# Nanobody design against a DUF4258 domain-containing protein

Target, a DUF4258 domain-containing protein from unclassified Elusimicrobiota: MVVTYTKHCEIRIKQRNLKKSYIEQTVLKPDKTIDSFGKRKLAQKKLFDKTLEVVFIQENNDFIIITAYWLTEVKE

Starting nanobody, numbered sequentially along the chain: QVQLQESGGGLVQAGGSLRLSCAASGRTISSLNIGWFRQAPGKEREFVAAVRVSSGRTYYADSVKGRFTISRDNAKNTVFLQMNSLKPEDTAVYYCAGQDGGYPLSIDDLYDYWGKGTQVTVSS

All structures and binding changes here come from a computational model that assesses predicted interfaces, and none is measured.

## Trial 1

The mutations p.Tyr103Ile + p.Ile107Phe + p.Asp109Trp all fall in the binder's CDR3 loop. The template, initially the starting design, has no reliable placement on the target, so the old residues have no assignable contacts. On this prediction, the combination would make binding weaker. The variant is also poorly placed, and no single mutation can be blamed.

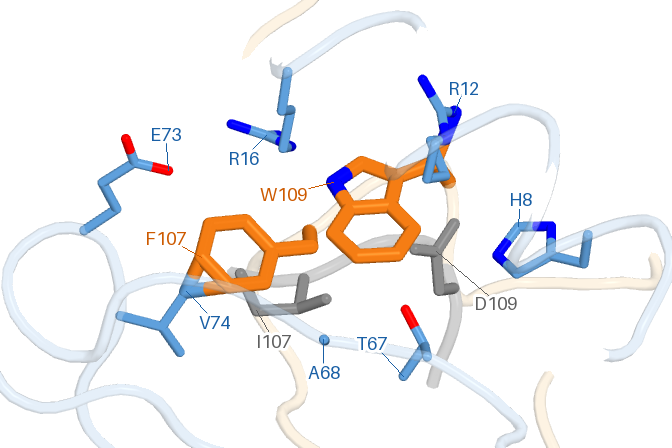
The p.Ile107Phe and p.Asp109Trp sites with target His8, Arg12, Arg16 and Val74, showing old side chains in gray, new ones in orange and target residues in blue. Only one of the repeated predictions is pictured each time, with dashes for its possible hydrogen bonds; the text follows the consensus of the predictions, so the two can differ.

## Trial 2

Alone, p.Asp109Leu trades a CDR3 carboxylate with no known partner for a hydrophobic side chain of similar size. The thing to know about this mutation is that it weakens the predicted interaction with the target. Docking remains uncertain, so contacts cannot explain the loss.

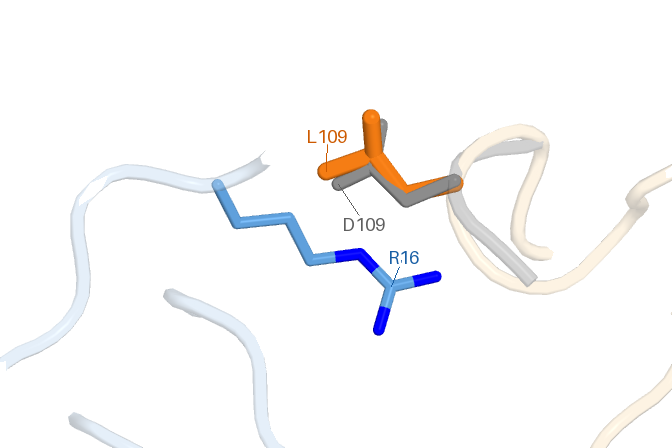
The p.Asp109Leu site with target Arg16, the old binder overlaid on the new pose.

## Trial 3

With p.Asp109Tyr, the same aspartate gives way to an aromatic ring that can still hydrogen-bond. Thus modified, the binder is expected to bind the target less readily. No dependable pose emerges, and tyrosine's hydroxyl appears not to make up for the lost carboxylate.

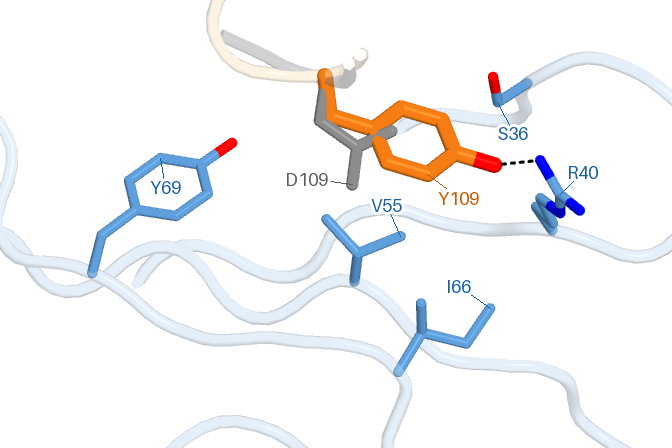
The p.Asp109Tyr site with target Arg40, Val55, Ile66 and Tyr69, the old binder overlaid on the new pose.

## Trial 4

The set p.Tyr103Phe + p.Asp108Trp + p.Leu110Phe removes a hydroxyl and a charge from CDR3 and adds aromatic bulk, at positions whose partners are unresolved. Predicted affinity for the target after these mutations is reduced. The more hydrophobic loop still finds no clear site.

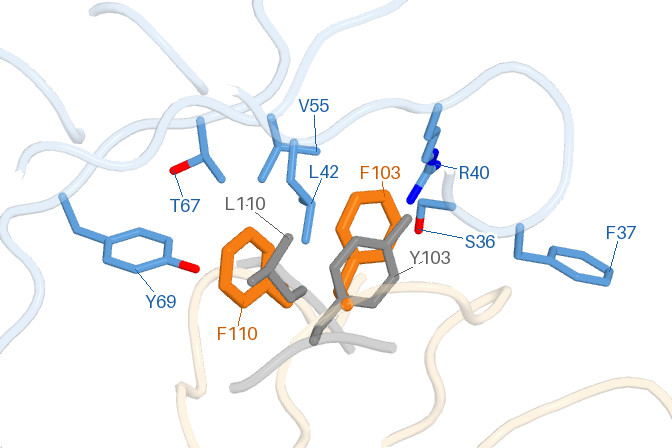
The p.Tyr103Phe and p.Leu110Phe sites with target Phe37, Arg40, Leu42, Val55 and Tyr69.

## Trial 5

In CDR3, p.Pro104Val replaces a proline, again without established contacts, with a small branched residue. Judged against the template, the variant's modelled hold on the target is looser. Its placement stays uncertain. Valine may give up proline's backbone restraint without offering a useful interaction in return.

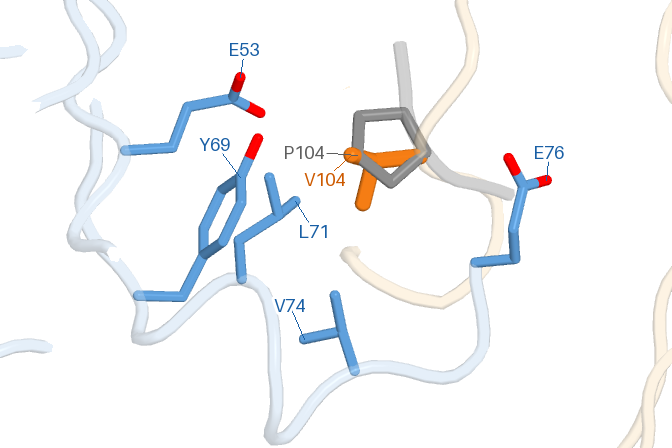
The p.Pro104Val site with target Glu53, Tyr69, Leu71, Val74 and Glu76.

## Trial 6

The mutation p.Tyr103Gly removes an entire CDR3 side chain whose partners are unknown. On this prediction, it would make binding about the same, and the template stays. Neither design docks convincingly, but the result suggests that the ring contributes little here.

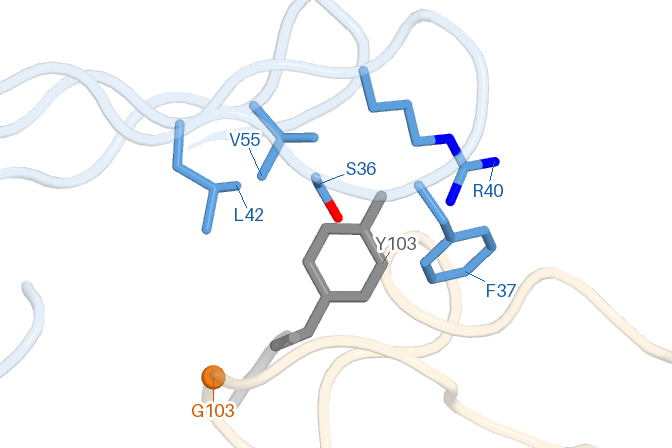
The p.Tyr103Gly site with target Ser36, Phe37, Arg40, Leu42 and Val55.

## Trial 7

The combination p.Tyr59Ser + p.Ser106Pro + p.Asp109Asn shortens a CDR2 side chain, restrains the CDR3 backbone and neutralizes an aspartate. None of the old residues has a dependable contact. The thing to know about this set is that it weakens the computed interaction. With no settled pose, the cause remains open.

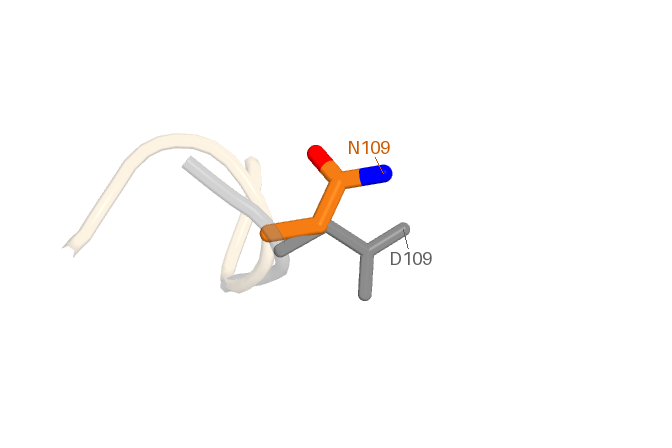
The p.Asp109Asn site, the old binder overlaid on the new pose, with no target residue near enough to draw.

## Trial 8

Next, p.Gly101Ser + p.Tyr103Thr + p.Leu110Phe place small hydroxyl groups early in CDR3 and a ring later, all at sites without defined partners. So altered, the binder is predicted to bind less readily, and it remains unplaced. This trial shares p.Leu110Phe with trial 4, but neither isolates its effect.

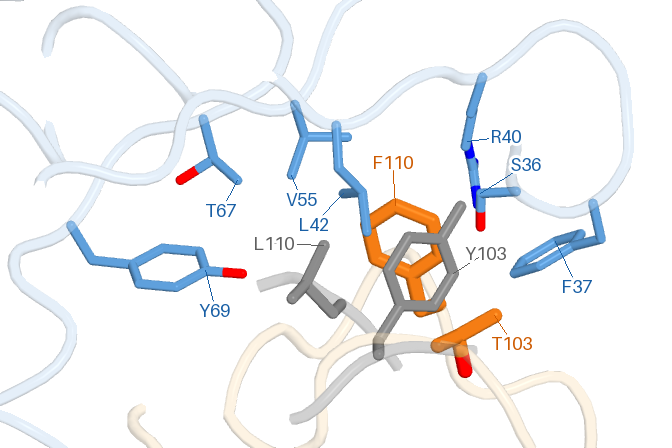
The p.Tyr103Thr and p.Leu110Phe sites with target Phe37, Arg40, Leu42, Val55 and Tyr69.

## Trial 9

The mutation p.Asp109Ala trims the CDR3 aspartate, still without an assigned partner, to a methyl group. Computed affinity after the change is reduced, and the pose is unresolved. Since alanine, leucine and tyrosine each do worse alone, excess bulk cannot be the whole explanation. Something specific to aspartate probably matters.

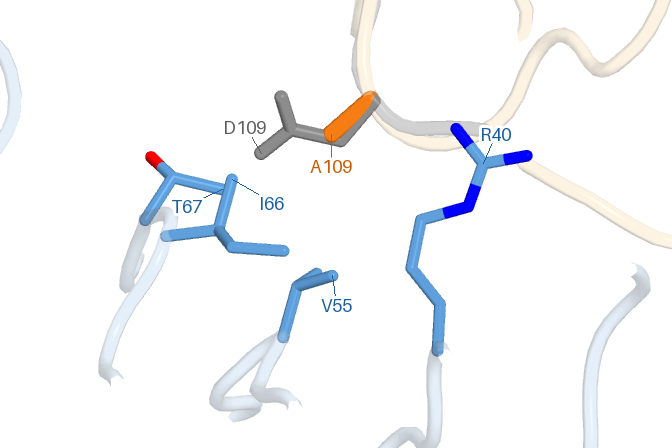
The p.Asp109Ala site with target Arg40, Val55, Ile66 and Thr67, the old binder overlaid on the new pose.

## Trial 10

In CDR2, p.Tyr59His exchanges a tyrosine with no defined contacts for a smaller, more polar ring. Judged against the template, this variant's predicted hold is firmer, and it becomes the new template.

The binder now has a credible pose, with His59 resting against target Glu76, the last residue of the sequence shown. An imidazole can donate hydrogen bonds and take on positive charge, so it plausibly suits an acidic neighbor, although only packing is seen.

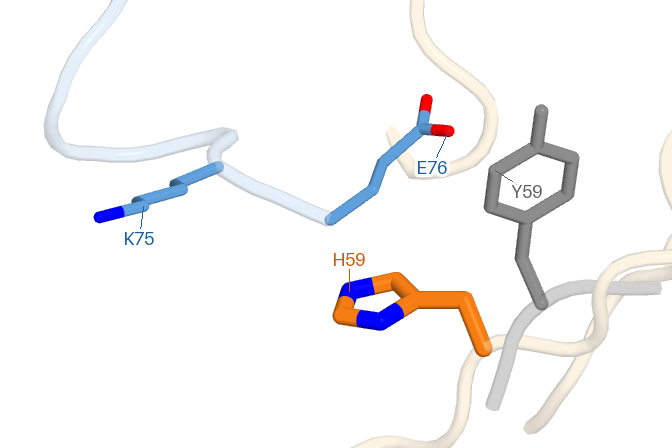
The p.Tyr59His site with target Lys75 and Glu76.

## Trial 11

The mutation p.Pro104Arg replaces a CDR3 proline that lies against target Tyr69 and Val74. On this prediction, it would make binding stronger, and it is carried forward.

Arg104 keeps both contacts, reaches target Glu76 and forms a salt bridge with Glu53 on a target strand. Nearby, the binder's Gly102 backbone hydrogen-bonds to target Ser36 in place of binder Tyr103, which now leans on target Phe37 and Arg40. Binder Glu44 loses its hydrogen bond to target Gln15. Arginine probably suits this spot because its long stem preserves packing while its tip reaches a carboxylate. Valine, tried on the starting design, has neither the reach nor the charge.

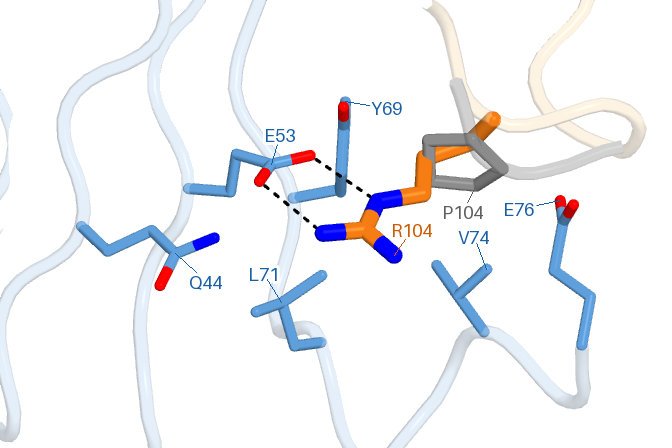
The p.Pro104Arg site with target Glu53, Tyr69, Leu71, Val74 and Glu76.

## Trial 12

The set p.Tyr103Thr + p.Asp108Glu + p.Asp112Asn changes CDR3. Binder Tyr103 lies against target Ser36, Phe37, Arg40 and Leu42, while binder Asp108 and Asp112 form salt bridges with target Arg12 and Arg40, respectively. The thing to know about this set is that it greatly strengthens the predicted interaction. The variant becomes the template.

The pose shifts. Thr103 only grazes target Glu76, the longer Glu108 keeps the Arg12 bridge and meets target His8, and Asn112 rests on target Phe37. In the binder's framework, Glu44 reaches target Ile11, and Arg45 trades a like-charge approach to target Arg12 for a backbone hydrogen bond. Binder Asp109 gains a backbone hydrogen bond to target Arg40. The binder also gives up its Asp62 bridge to target Lys75 and its Asp100 contact with target Phe37.

Better seating and relief of repulsion may outweigh the lost bridges, though this trial cannot apportion credit among the mutations.

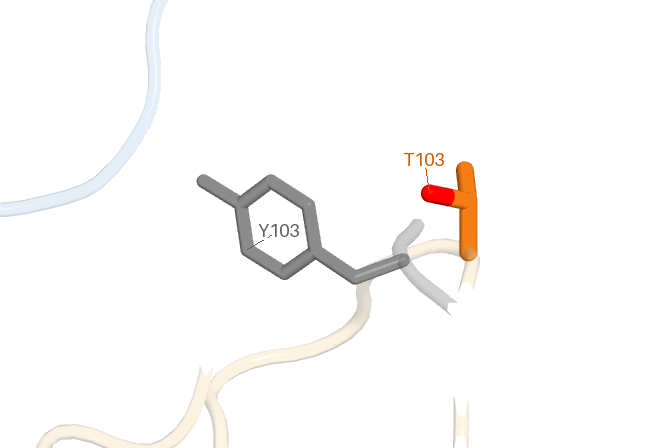
The p.Tyr103Thr site, the old binder overlaid on the new pose, with no target residue near enough to draw.

## Trial 13

The reversion p.Asn112Asp restores the charge at the CDR3 position touching target Phe37. With it, the binder is expected to bind far less readily, so Asn112 stays.

Asp112 regains its salt bridge to target Arg40, and binder Asp100 returns to target Phe37. However, the binder loses the Glu44 contact with target Ile11 and the backbone hydrogen bonds linking its Arg45 and Asp109 to target Arg12 and Arg40. This isolates Asn112 as important to the previous gain. A neutral amide seems to allow a better overall fit, even though the carboxylate can form an attractive ion pair.

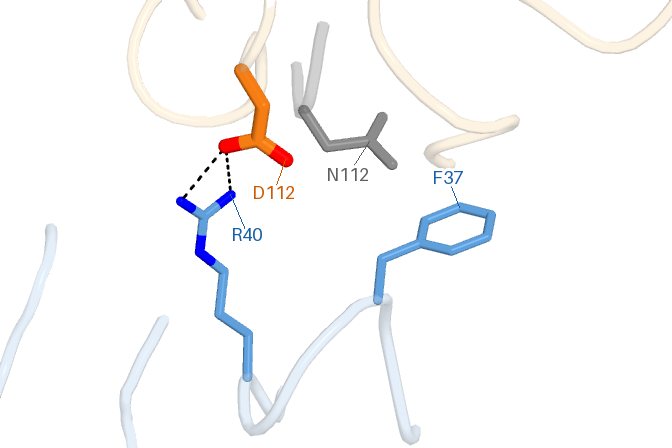
The p.Asn112Asp site with target Phe37 and Arg40.

## Trial 14

The mutation p.Thr103Phe puts a ring back in CDR3, where threonine only brushes target Glu76. Predicted affinity after this change is essentially unchanged, and the template keeps Thr103.

Phe103 settles against target Leu42. Meanwhile, binder Arg104 exchanges its Glu53 bridge and Tyr69 contact on the target for Glu76, and binder Leu110 leaves target Val55. The gains and losses may cancel. As in trial 6, a ring at this position offers no net advantage.

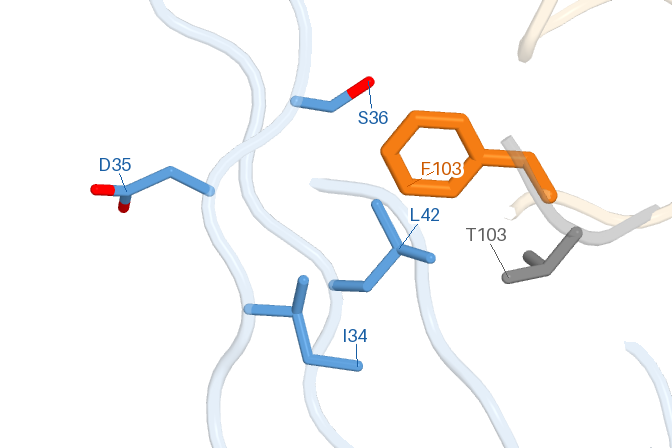
The p.Thr103Phe site with target Ile34, Asp35, Ser36 and Leu42.

## Trial 15

With p.Tyr111Asp, a CDR3 tyrosine in marginal contact with target Phe37 becomes small and acidic. Judged against the template, the variant's modelled hold is far looser, and it no longer docks reliably. So slight a contact does not explain the loss. The ring may support the loop's shape, or another negative charge beside binder Glu108 and Asp109 may disturb it.

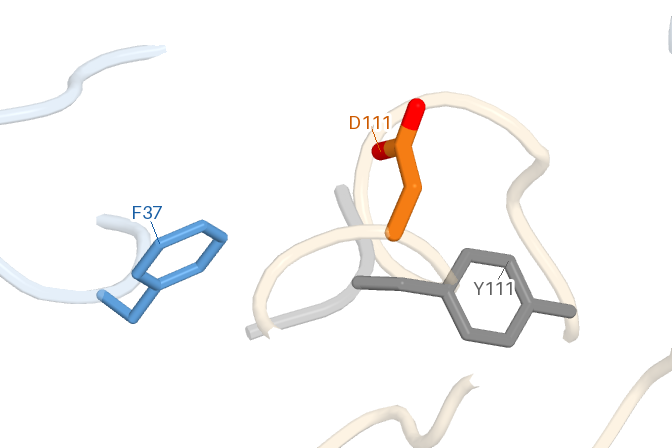
The p.Tyr111Asp site with target Phe37, the variant overlaid on the earlier design's pose.

## Trial 16

The set p.Arg57Ser + p.Leu105Lys + p.Asn112Asp spans CDR2 and CDR3. Binder Arg57 and Leu105 both lie against target Glu76 and make backbone-mediated hydrogen bonds with it, while binder Asn112 touches target Phe37. On this prediction, the set would make binding much weaker.

Ser57 has no persistent contact, and Lys105 keeps its backbone bond but loses the packing. Asp112 stays on Phe37, and binder His59 picks up target Lys75. The thinner cover around Glu76 may hurt, but p.Asn112Asp is very costly alone and could account for the result.

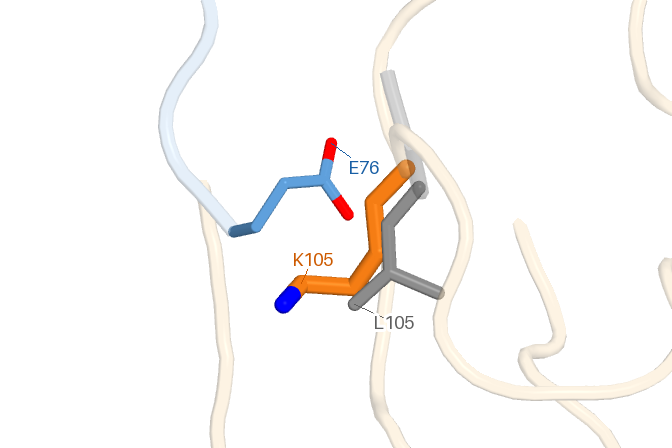
The p.Leu105Lys site with target Glu76.

## Trial 17

In CDR3, p.Arg104Lys + p.Leu110Tyr + p.Asn112Leu come together. Binder Arg104 bridges to target Glu53 and lies along Tyr69 and Leu71, binder Leu110 meets target Leu42 and Val55, and binder Asn112 touches target Phe37. The thing to know about this combination is that it sharply weakens the computed interaction.

The model can no longer place the binder with confidence. Lysine's shorter reach, tyrosine's bulk or the loss of the amide could each contribute.

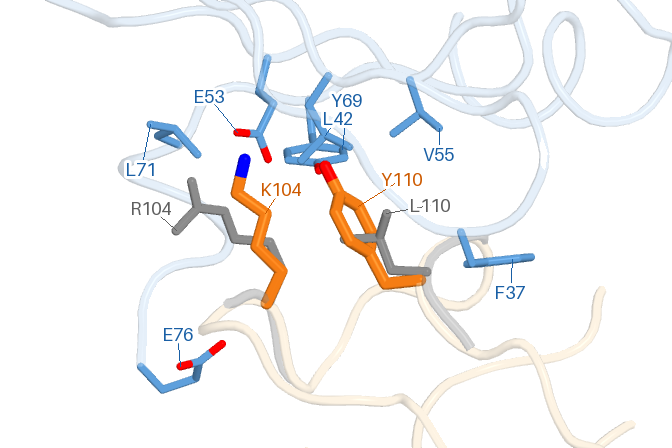
The p.Arg104Lys and p.Leu110Tyr sites with target Leu42, Glu53, Val55 and Tyr69, the variant overlaid on the earlier design's pose.

## Trial 18

The mutation p.Leu110Trp enlarges the CDR3 side chain that sits on the target's strand residues Leu42 and Val55. Carrying it, the binder is predicted to bind far less readily, and the template stays.

Trp110 keeps both contacts, adds target Arg40 and hydrogen-bonds to target Tyr69. Binder Asp62 and Asp109 gain salt bridges to target Lys75 and Arg12, and binder Arg104 touches target Glu76. Yet the Ile11 contact and the backbone hydrogen bonds lost in trial 13 disappear again. The indole probably forces a poorer seating despite its local gains, consistent with the losses in every combination that puts a ring here.

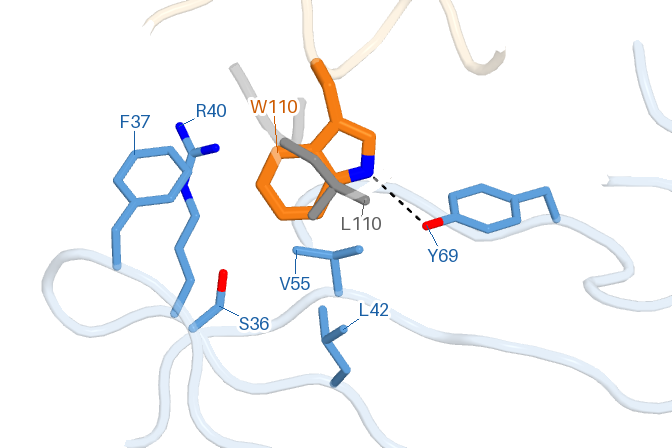
The p.Leu110Trp site with target Phe37, Arg40, Leu42, Val55 and Tyr69.

## The final design and what the predictions favor

The best design comes from trial 12 and carries p.Tyr59His + p.Tyr103Thr + p.Pro104Arg + p.Asp108Glu + p.Asp112Asn. Its interface is modelled with confidence, and its predicted binding is far stronger than that of the start.

Final sequence: QVQLQESGGGLVQAGGSLRLSCAASGRTISSLNIGWFRQAPGKEREFVAAVRVSSGRTHYADSVKGRFTISRDNAKNTVFLQMNSLKPEDTAVYYCAGQDGGTRLSIEDLYNYWGKGTQVTVSS

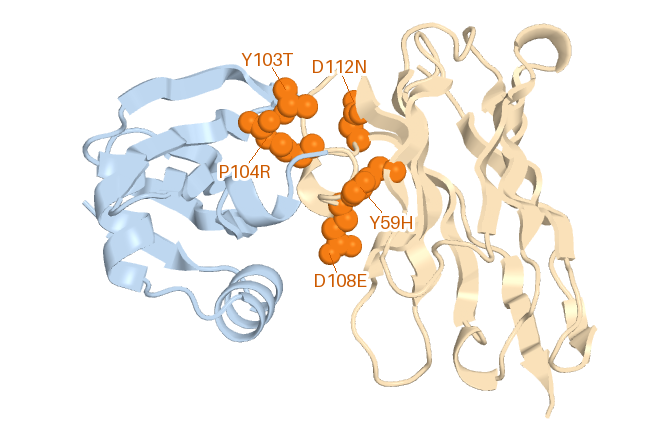
The whole final complex, with the target in pale blue, the binder in pale orange and side chains that differ from the start as orange spheres.

The predictions favor a CDR3 that matches both the charged and the hydrophobic parts of the target's strands. Binder position 104 suits a long, basic arginine that reaches target Glu53 across Tyr69 and Leu71. Position 110 suits a compact leucine on target Leu42 and Val55, and position 112 a neutral asparagine beside target Phe37. Binder Ile107, never varied alone, covers target Tyr69 and Val74.

Near the target's first helix, the modelled interface uses acidic side chains. Binder Glu108 pairs with target Arg12, though its advantage over aspartate is not isolated. Binder Asp109 hydrogen-bonds to target His8 and lies against Ile66 and Thr67. At the other end of the site, binder His59, Arg57 and Leu105 gather around target Glu76. Binder position 103 appears tolerant, whereas Tyr111 is worth keeping despite its slight contact.

The predictions argue against aspartate at binder positions 111 and 112, aromatic bulk at 110 and replacement of Asp109. An added salt bridge or ring is a poor trade when it costs the binder its Glu44 contact with target Ile11 and the backbone hydrogen bonds that tie its Arg45 and Asp109 to target Arg12 and Arg40.